Side-chain edits at an antibody interface with ferredoxin

An arginine in a loop of ferredoxin from Pseudomonadota marked the site addressed by an antibody Fv, lying within reach of both the heavy and light chains. All structures and outcomes below came from computational prediction, and none was measured in an assay.

Target sequence: MTTLTPESAQTTMTTMTVMPSGKSYEVATGTTLLKALQSVGEPIKSKCGGEAKCEACHVFVTSGRKTLSKIRPAENEKLDGMVGISSNSRLACQAVLGTEPITVELIA

Starting binder: VH: QVQLVQSGAEVKKPGASVKVSCKASGYTFTDHNINWVRQAPGQGLEWMGDIDPLLNYAQYDKKFQGRVTMTRDTSISTAYMELSRLRSDDTAVYYCAREEWEGPMIGGMDVWGQGTTVTVSS VL: DIQMTQSPSFLSASVGDRVTITCRASQGISKALAWYQQKPEKAPKRLIYAASNLASGVPSRFSGSGSGTEFTLTISSLQPEDFATYYCQQSYDNLLTFGQGTKLEIK

A model of the two together, with the target as the first chain:
Amino acid sequence: MTTLTPESAQTTMTTMTVMPSGKSYEVATGTTLLKALQSVGEPIKSKCGGEAKCEACHVFVTSGRKTLSKIRPAENEKLDGMVGISSNSRLACQAVLGTEPITVELIA
Amino acid sequence: QVQLVQSGAEVKKPGASVKVSCKASGYTFTDHNINWVRQAPGQGLEWMGDIDPLLNYAQYDKKFQGRVTMTRDTSISTAYMELSRLRSDDTAVYYCAREEWEGPMIGGMDVWGQGTTVTVSS
Amino acid sequence: DIQMTQSPSFLSASVGDRVTITCRASQGISKALAWYQQKPEKAPKRLIYAASNLASGVPSRFSGSGSGTEFTLTISSLQPEDFATYYCQQSYDNLLTFGQGTKLEIK
Repeated sequence: MTTLTPESAQTTMTTMTVMPSGKSYEVATGTTLLKALQSVGEPIKSKCGGEAKCEACHVFVTSGRKTLSKIRPAENEKLDGMVGISSNSRLACQAVLGTEPITVELIA
Repeated sequence: QVQLVQSGAEVKKPGASVKVSCKASGYTFTDHNINWVRQAPGQGLEWMGDIDPLLNYAQYDKKFQGRVTMTRDTSISTAYMELSRLRSDDTAVYYCAREEWEGPMIGGMDVWGQGTTVTVSS
Repeated sequence: DIQMTQSPSFLSASVGDRVTITCRASQGISKALAWYQQKPEKAPKRLIYAASNLASGVPSRFSGSGSGTEFTLTISSLQPEDFATYYCQQSYDNLLTFGQGTKLEIK
């Protein structure tokens, strides 16, 4: 069994507030929103392994959306074909956390 | 004027590591991803990975995963690419290139460094 | 990964000729495609972005078209300075890829 050690010696944290639970968590920047949600045990699904090919990890980022990584054409095209999206919609597998606090609304 | 200036040529033995620098000027460094692309002699362009300097987040092509690390120092507007456990087929010219966005539209790699020749020989 | 295949790999043409180079993606990439020109011993230079937009300072004899999986770069009347290697590159997903290149030589 081989354990990979992260190359970065410095981990910066930010605050992720999750709705509807209302819980706030300290999570590492530079990780995907999907991995952050999974790491804290929030109920988020993924069917495509994080390749932006499914709708399962759809969330709304209601605060701090600008601090996340840019939306590439693959994510944008997938979102544009979905029902129930808004300007706040992201695929959590594609959104990388920055240094500013965010609020994420999960879809039941 | 937007410019990317890379560190000088390197000669390395198999098994060593190389770290190439890419200093940006003429724009806000954290606004654009920096890509690393290599080209072996007589071969085509090969994308290695990129880094988002604002988020300090890097992504690598699977071919290089485990051997490449991309970092940056925002205080001096410089990106770095380190390739470890070098072998002779890593001999190439290594380029850094800025990815452009025009609003929602992705613009490709609009500015390239001059290239850094890395030679790996016994 | 999204594979990009260029055709032809090699092309011989004369000054004044109209040249078309094709790039095929292994899956749909919308218009997320750029074209580059590279001369020997030089860094690549961007010609076209988003499939059809001409980069600043690029002569109007260059044009791009296509969407989805099939893309073309056209040079309407070749000039001596156009003999180079040309690459397409997709930016659709997070893992960017280049075509294998098309070398354009003088006949």

Numbering ran sequentially along each chain. Binder residues are marked heavy or light, and unmarked residues belong to the target.

At the start, R72 formed salt bridges with heavy D50 and heavy E99, while light N94 hydrogen-bonded to R72 and Q94. Heavy W101 lay against K70, heavy L55 against S69 and V96, and heavy Y57 against G30 and V96. Light Y92 covered the helical residues P73, A74 and E77. Each candidate was built from and compared with the reference, the best design up to that point, and edits were carried forward only where stated.

Introducing heavy D31Q and heavy E99N lowered predicted affinity. Heavy D31 had made a backbone hydrogen bond with K70, and heavy E99 in CDR-H3 had paired with R72. The candidate could not be placed reliably on the target. Loss of the charge facing R72 was a plausible cause, although the edits were not separated.

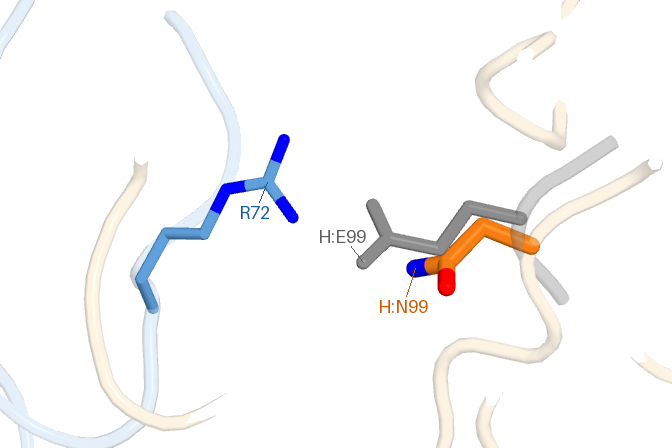
Heavy E99N beside R72, with the old side chain gray, the new one orange and target residues blue. Only one of the repeated predictions is pictured each time, with dashes for its possible hydrogen bonds; only those that persist from model to model count as bonds in the text.

The heavy W101Q edit weakened modelled affinity. The tryptophan in CDR-H3 had rested against K70, and no dependable arrangement emerged with glutamine. A broad indole ring probably covered the aliphatic part of the lysine better than a small polar amide could.

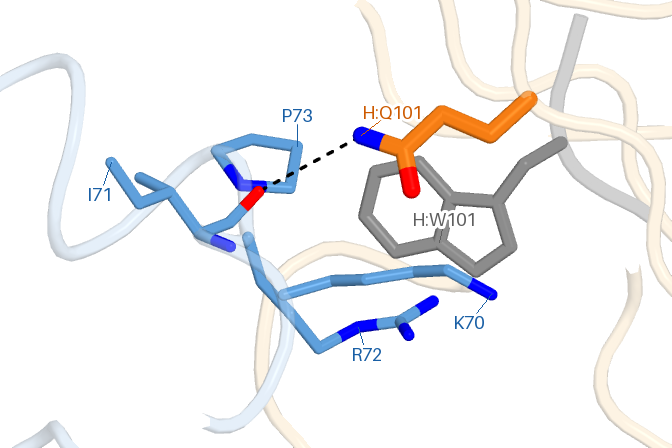
Heavy W101Q with K70, I71, R72 and P73.

When heavy L55T and light Y92H were applied, predicted binding fell sharply. The leucine had covered S69 and V96. The tyrosine, besides lying on the helix, had hydrogen-bonded to E77 and, backbone to backbone, to A74. The new geometry was uncertain, and either smaller side chain might have given up useful packing.

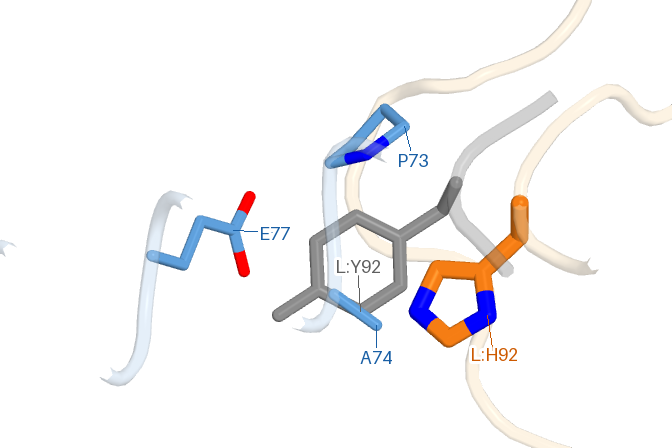
Light Y92H with P73, A74 and E77.

According to the structural model, heavy L54R increased binding. Leucine at this CDR-H2 position had made no steady contact, whereas arginine hydrogen-bonded to the backbone of T67 and L68. Its length and donor groups apparently suited the carbonyls of that loop. This candidate became the reference.

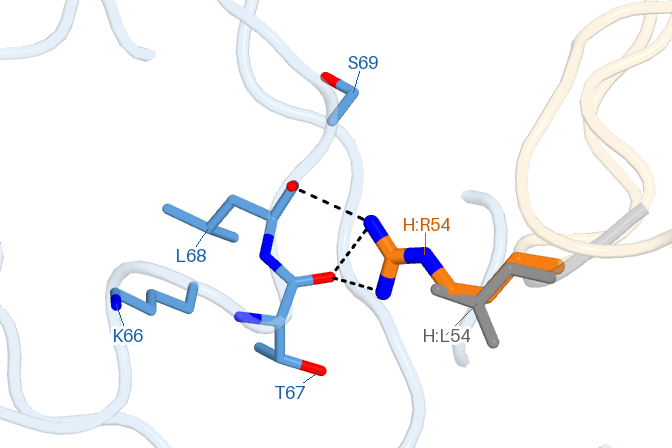
Heavy L54R with K66, T67, L68 and S69.

The light L96D variant was computed to be a strongly affinity-reducing change. The CDR-L3 leucine had only grazed R72, and the candidate had no reliable placement, so contacts did not explain the loss. This position usually lies near the junction of the variable domains, where a buried charge may have disturbed the binding loops.

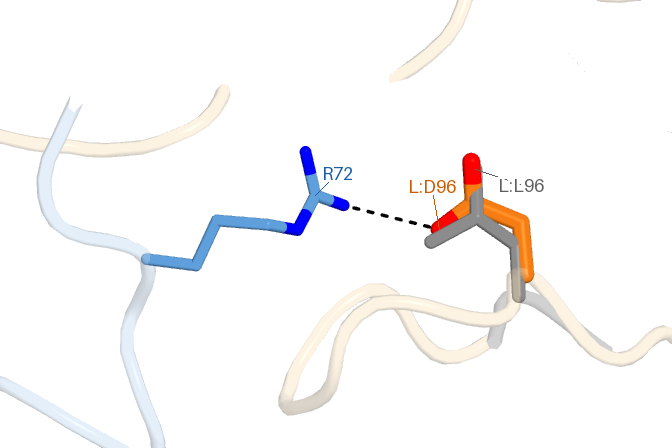
Light L96D beside R72.

With heavy N56L, the binder was expected to bind far worse. The CDR-H2 asparagine had brushed E7, while leucine settled against T12. Heavy R54 gained a hydrogen bond to the K66 backbone, but heavy L55 lost its packing with S69, as did light N94 with R72. The new contacts may have come at the cost of a shifted fit.

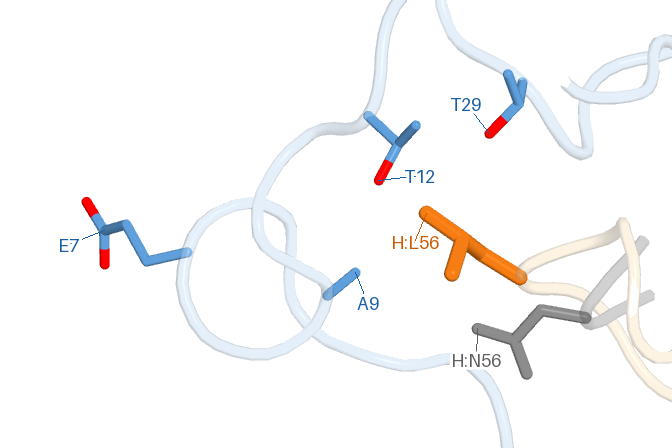
Heavy N56L with E7, A9, T12 and T29.

Introducing heavy R54E and light Y92D greatly lowered predicted affinity. The edits removed the donor to the T67 and L68 backbone and the ring covering the helix, and no trustworthy complex resulted. Aspartate might also have been repelled by E77, but the share of each edit was unresolved.

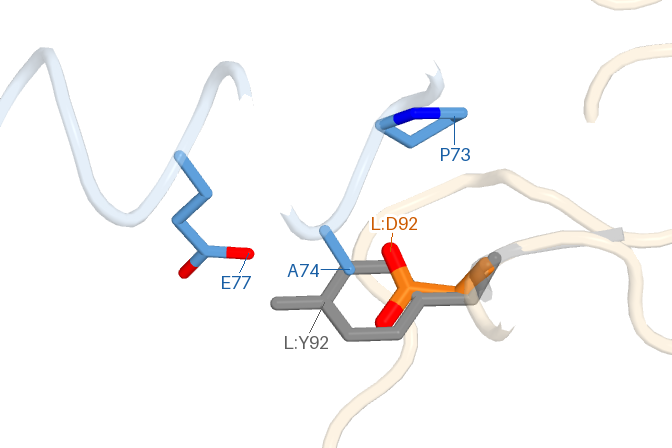
Light Y92D laid onto the earlier design's pose, with P73, A74 and E77.

The heavy Q59T edit left modelled affinity about as it was. Neither side chain made steady contact from this CDR-H2 position. Light N94 lost its packing with R72 and its hydrogen bond to Q94, which suggested that those interactions contributed little. The reference was retained.

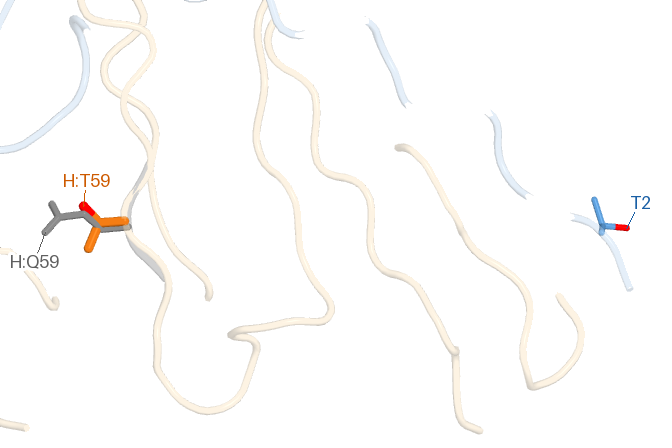
Heavy Q59T with T2.

When heavy A58E and heavy W101K were applied, predicted binding went down. The alanine had made no steady contact, and glutamate only skimmed S8. Lysine scarcely reached K70, where tryptophan had packed. Heavy M105 gained packing against K70 and R72, while light N94 lost its own against R72. The result resembled that of heavy W101Q, consistent with a need for the ring, though heavy A58E may have contributed.

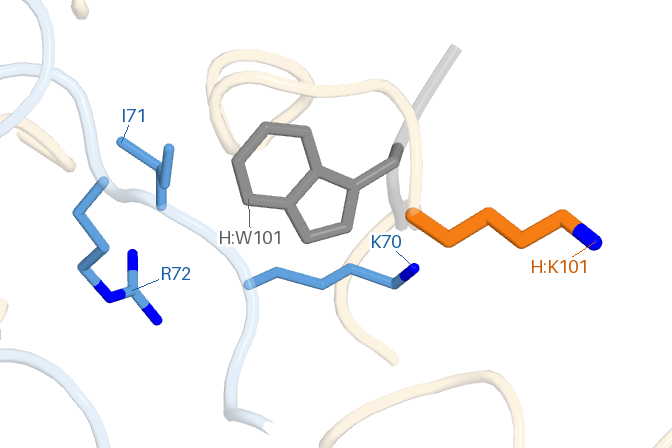
Heavy W101K with K70, I71 and R72.

According to the model, heavy P104D with light S91P increased binding. Heavy position 104 had no steady contact before or after. Light S91 had lightly touched R72 and P73, whereas proline made a backbone hydrogen bond to R72. Heavy I106 also came to rest on P73, and light N94 ceased packing against R72. Proline may have held CDR-L3 in a favorable shape, but neither edit was tested alone. Both entered the reference.

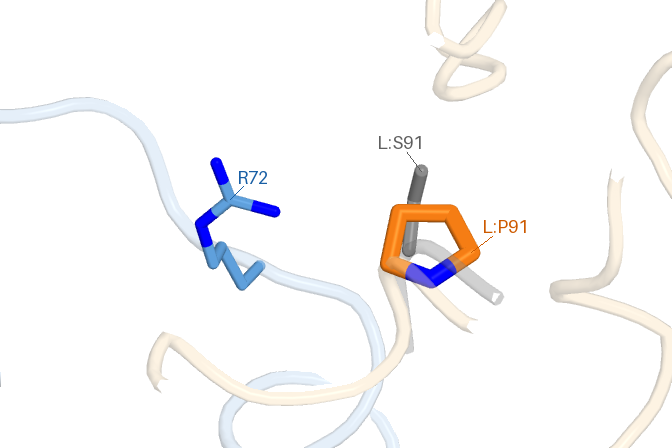
Light S91P beside R72.

The variant combining light Y92L and light L96D was computed to be strongly affinity-reducing. Leucine lacked the ring that had covered the helix and the hydroxyl suited to E77, while aspartate again replaced a residue in marginal contact with R72. The complex was poorly defined. Because light L96D had already been very costly alone, the result said little about light Y92L.

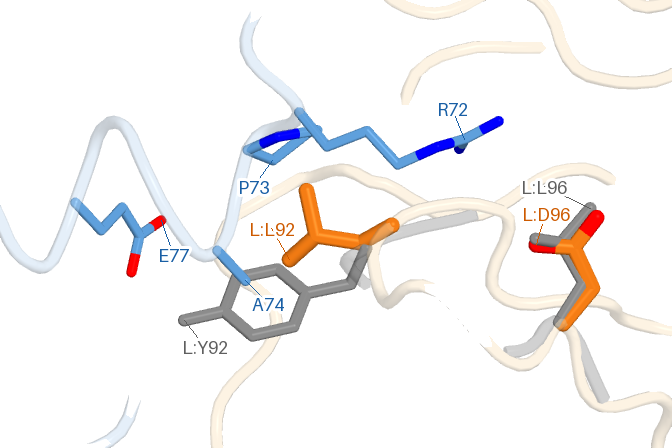
Light Y92L and light L96D laid onto the earlier design's pose, with R72, P73, A74 and E77.

With light S30P, the binder was expected to bind about equally well. Proline in CDR-L1 packed against E77, which serine had only grazed, and light D93 gained a backbone hydrogen bond to R72. These added contacts brought no clear benefit, and the edit was not kept.

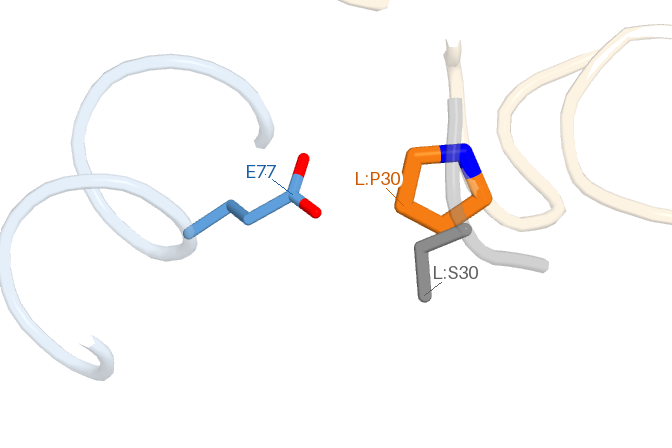
Light S30P beside E77.

Introducing heavy E99S and light D93L lowered predicted affinity by a wide margin. Serine gave up the salt bridge to R72, while light position 93 stayed in faint contact with R72 and A74. A hydrogen bond gained between light N94 and R72 did not compensate. The lost salt bridge was the likelier cause, although both edits removed negative charge near the arginine.

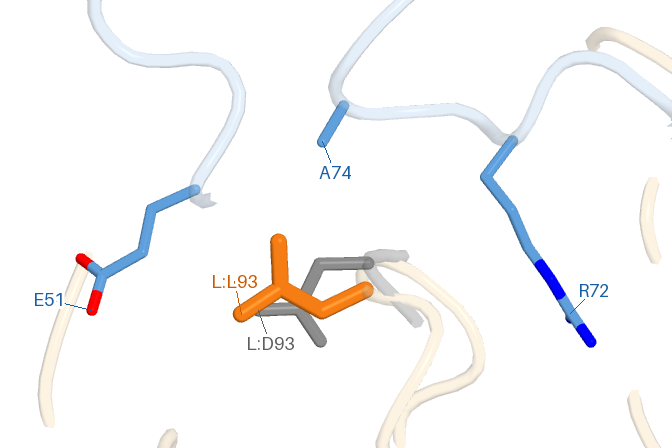
Light D93L with E51, R72 and A74.

The pairing of light Y92T and light N94Y greatly weakened modelled affinity. In the reference, the tyrosine had covered the helix and the asparagine had just reached R72 and Q94. No reliable structure showed the new contacts. Threonine may have been too small for the helix, or the new tyrosine too bulky beside R72.

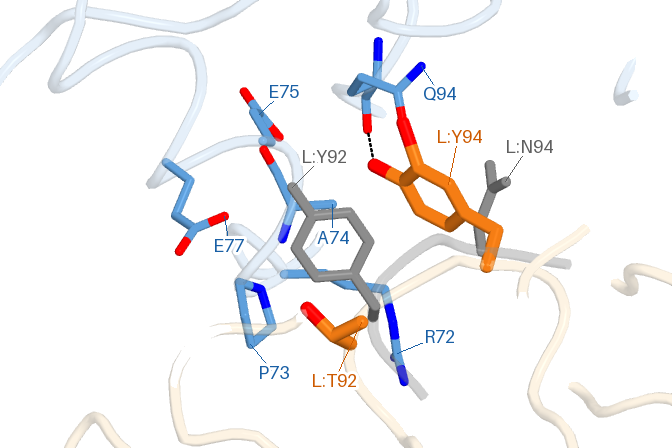
Light Y92T and light N94Y with R72, P73, A74, E75, E77 and Q94.

When heavy R54E was applied alone, predicted binding dropped steeply. The hydrogen bonding to the T67 and L68 backbone disappeared and glutamate found no steady partner, although light N94 gained a hydrogen bond to R72. A carboxylate cannot donate to carbonyls, which probably explained why glutamate, like the original leucine, ranked below arginine.

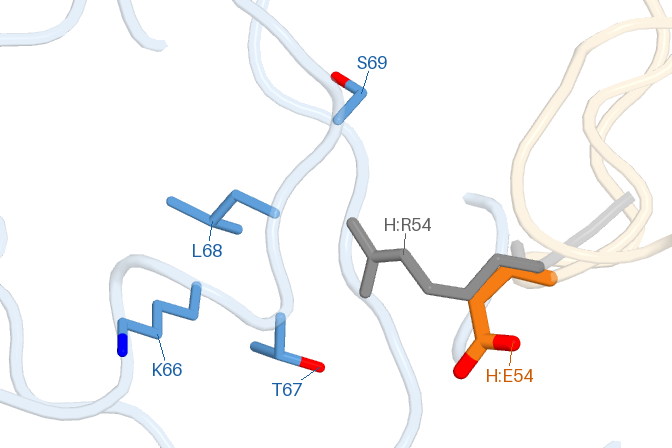
Heavy R54E with K66, T67, L68 and S69.

According to the model, heavy I106P increased binding. Proline kept the packing that isoleucine had made with P73. Heavy W101 gained packing against R72 and light N94 a hydrogen bond to it, while light A32 lost its packing with P73. A more constrained CDR-H3 may have seated the neighboring residues better. This candidate became the reference.

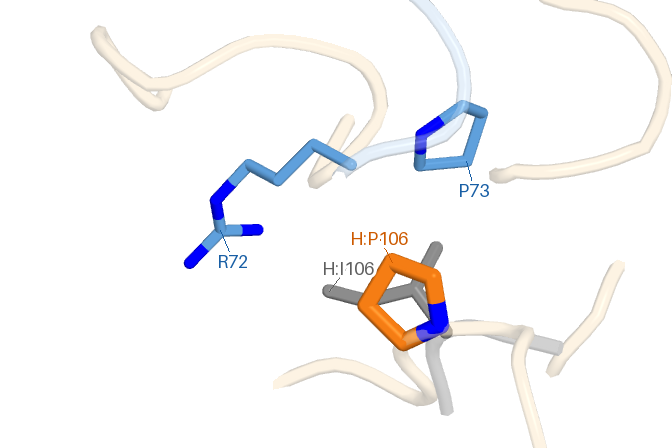
Heavy I106P with R72 and P73.

The best design overall carried heavy L54R, heavy P104D, heavy I106P and light S91P. It was predicted to bind far better than the start, with a confidently modelled interface.

Final binder: VH: QVQLVQSGAEVKKPGASVKVSCKASGYTFTDHNINWVRQAPGQGLEWMGDIDPRLNYAQYDKKFQGRVTMTRDTSISTAYMELSRLRSDDTAVYYCAREEWEGDMPGGMDVWGQGTTVTVSS VL: DIQMTQSPSFLSASVGDRVTITCRASQGISKALAWYQQKPEKAPKRLIYAASNLASGVPSRFSGSGSGTEFTLTISSLQPEDFATYYCQQPYDNLLTFGQGTKLEIK

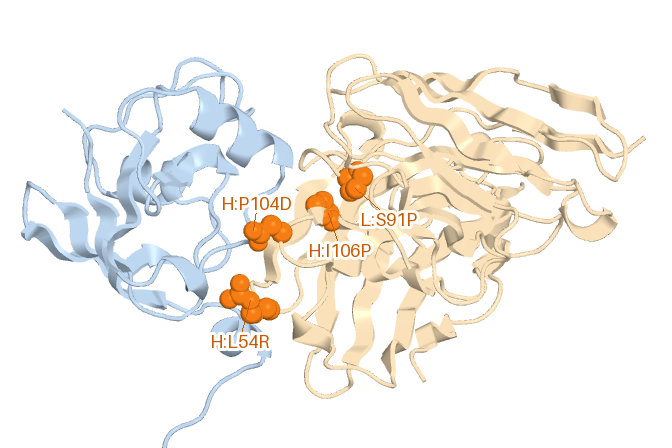
The whole final complex, with the target pale blue, the binder pale orange and side chains that differ from the start as orange spheres.

The predictions favored a binder that surrounded R72, with an acid at heavy 99, a backbone hydrogen bond from light 91, and tryptophan at heavy 101 lying along K70, I71 and R72. They also favored a long donor, arginine, at heavy 54 for the T67 and L68 backbone, and proline at heavy 106 against P73. Proline at light 91 was supported only together with heavy P104D. Tyrosine at light 92 appeared to suit the helix, although it and heavy E99 were replaced only in paired edits. Heavy L55 and heavy Y57 supplied hydrophobic cover for V96, but their individual contributions were untested.

The predictions disfavored acids at heavy 54 or light 96, leucine at heavy 56, flexible polar replacements for heavy W101, and combinations that removed the heavy E99 charge or the light Y92 side chain. Extra contacts at the rim did not by themselves raise predicted affinity.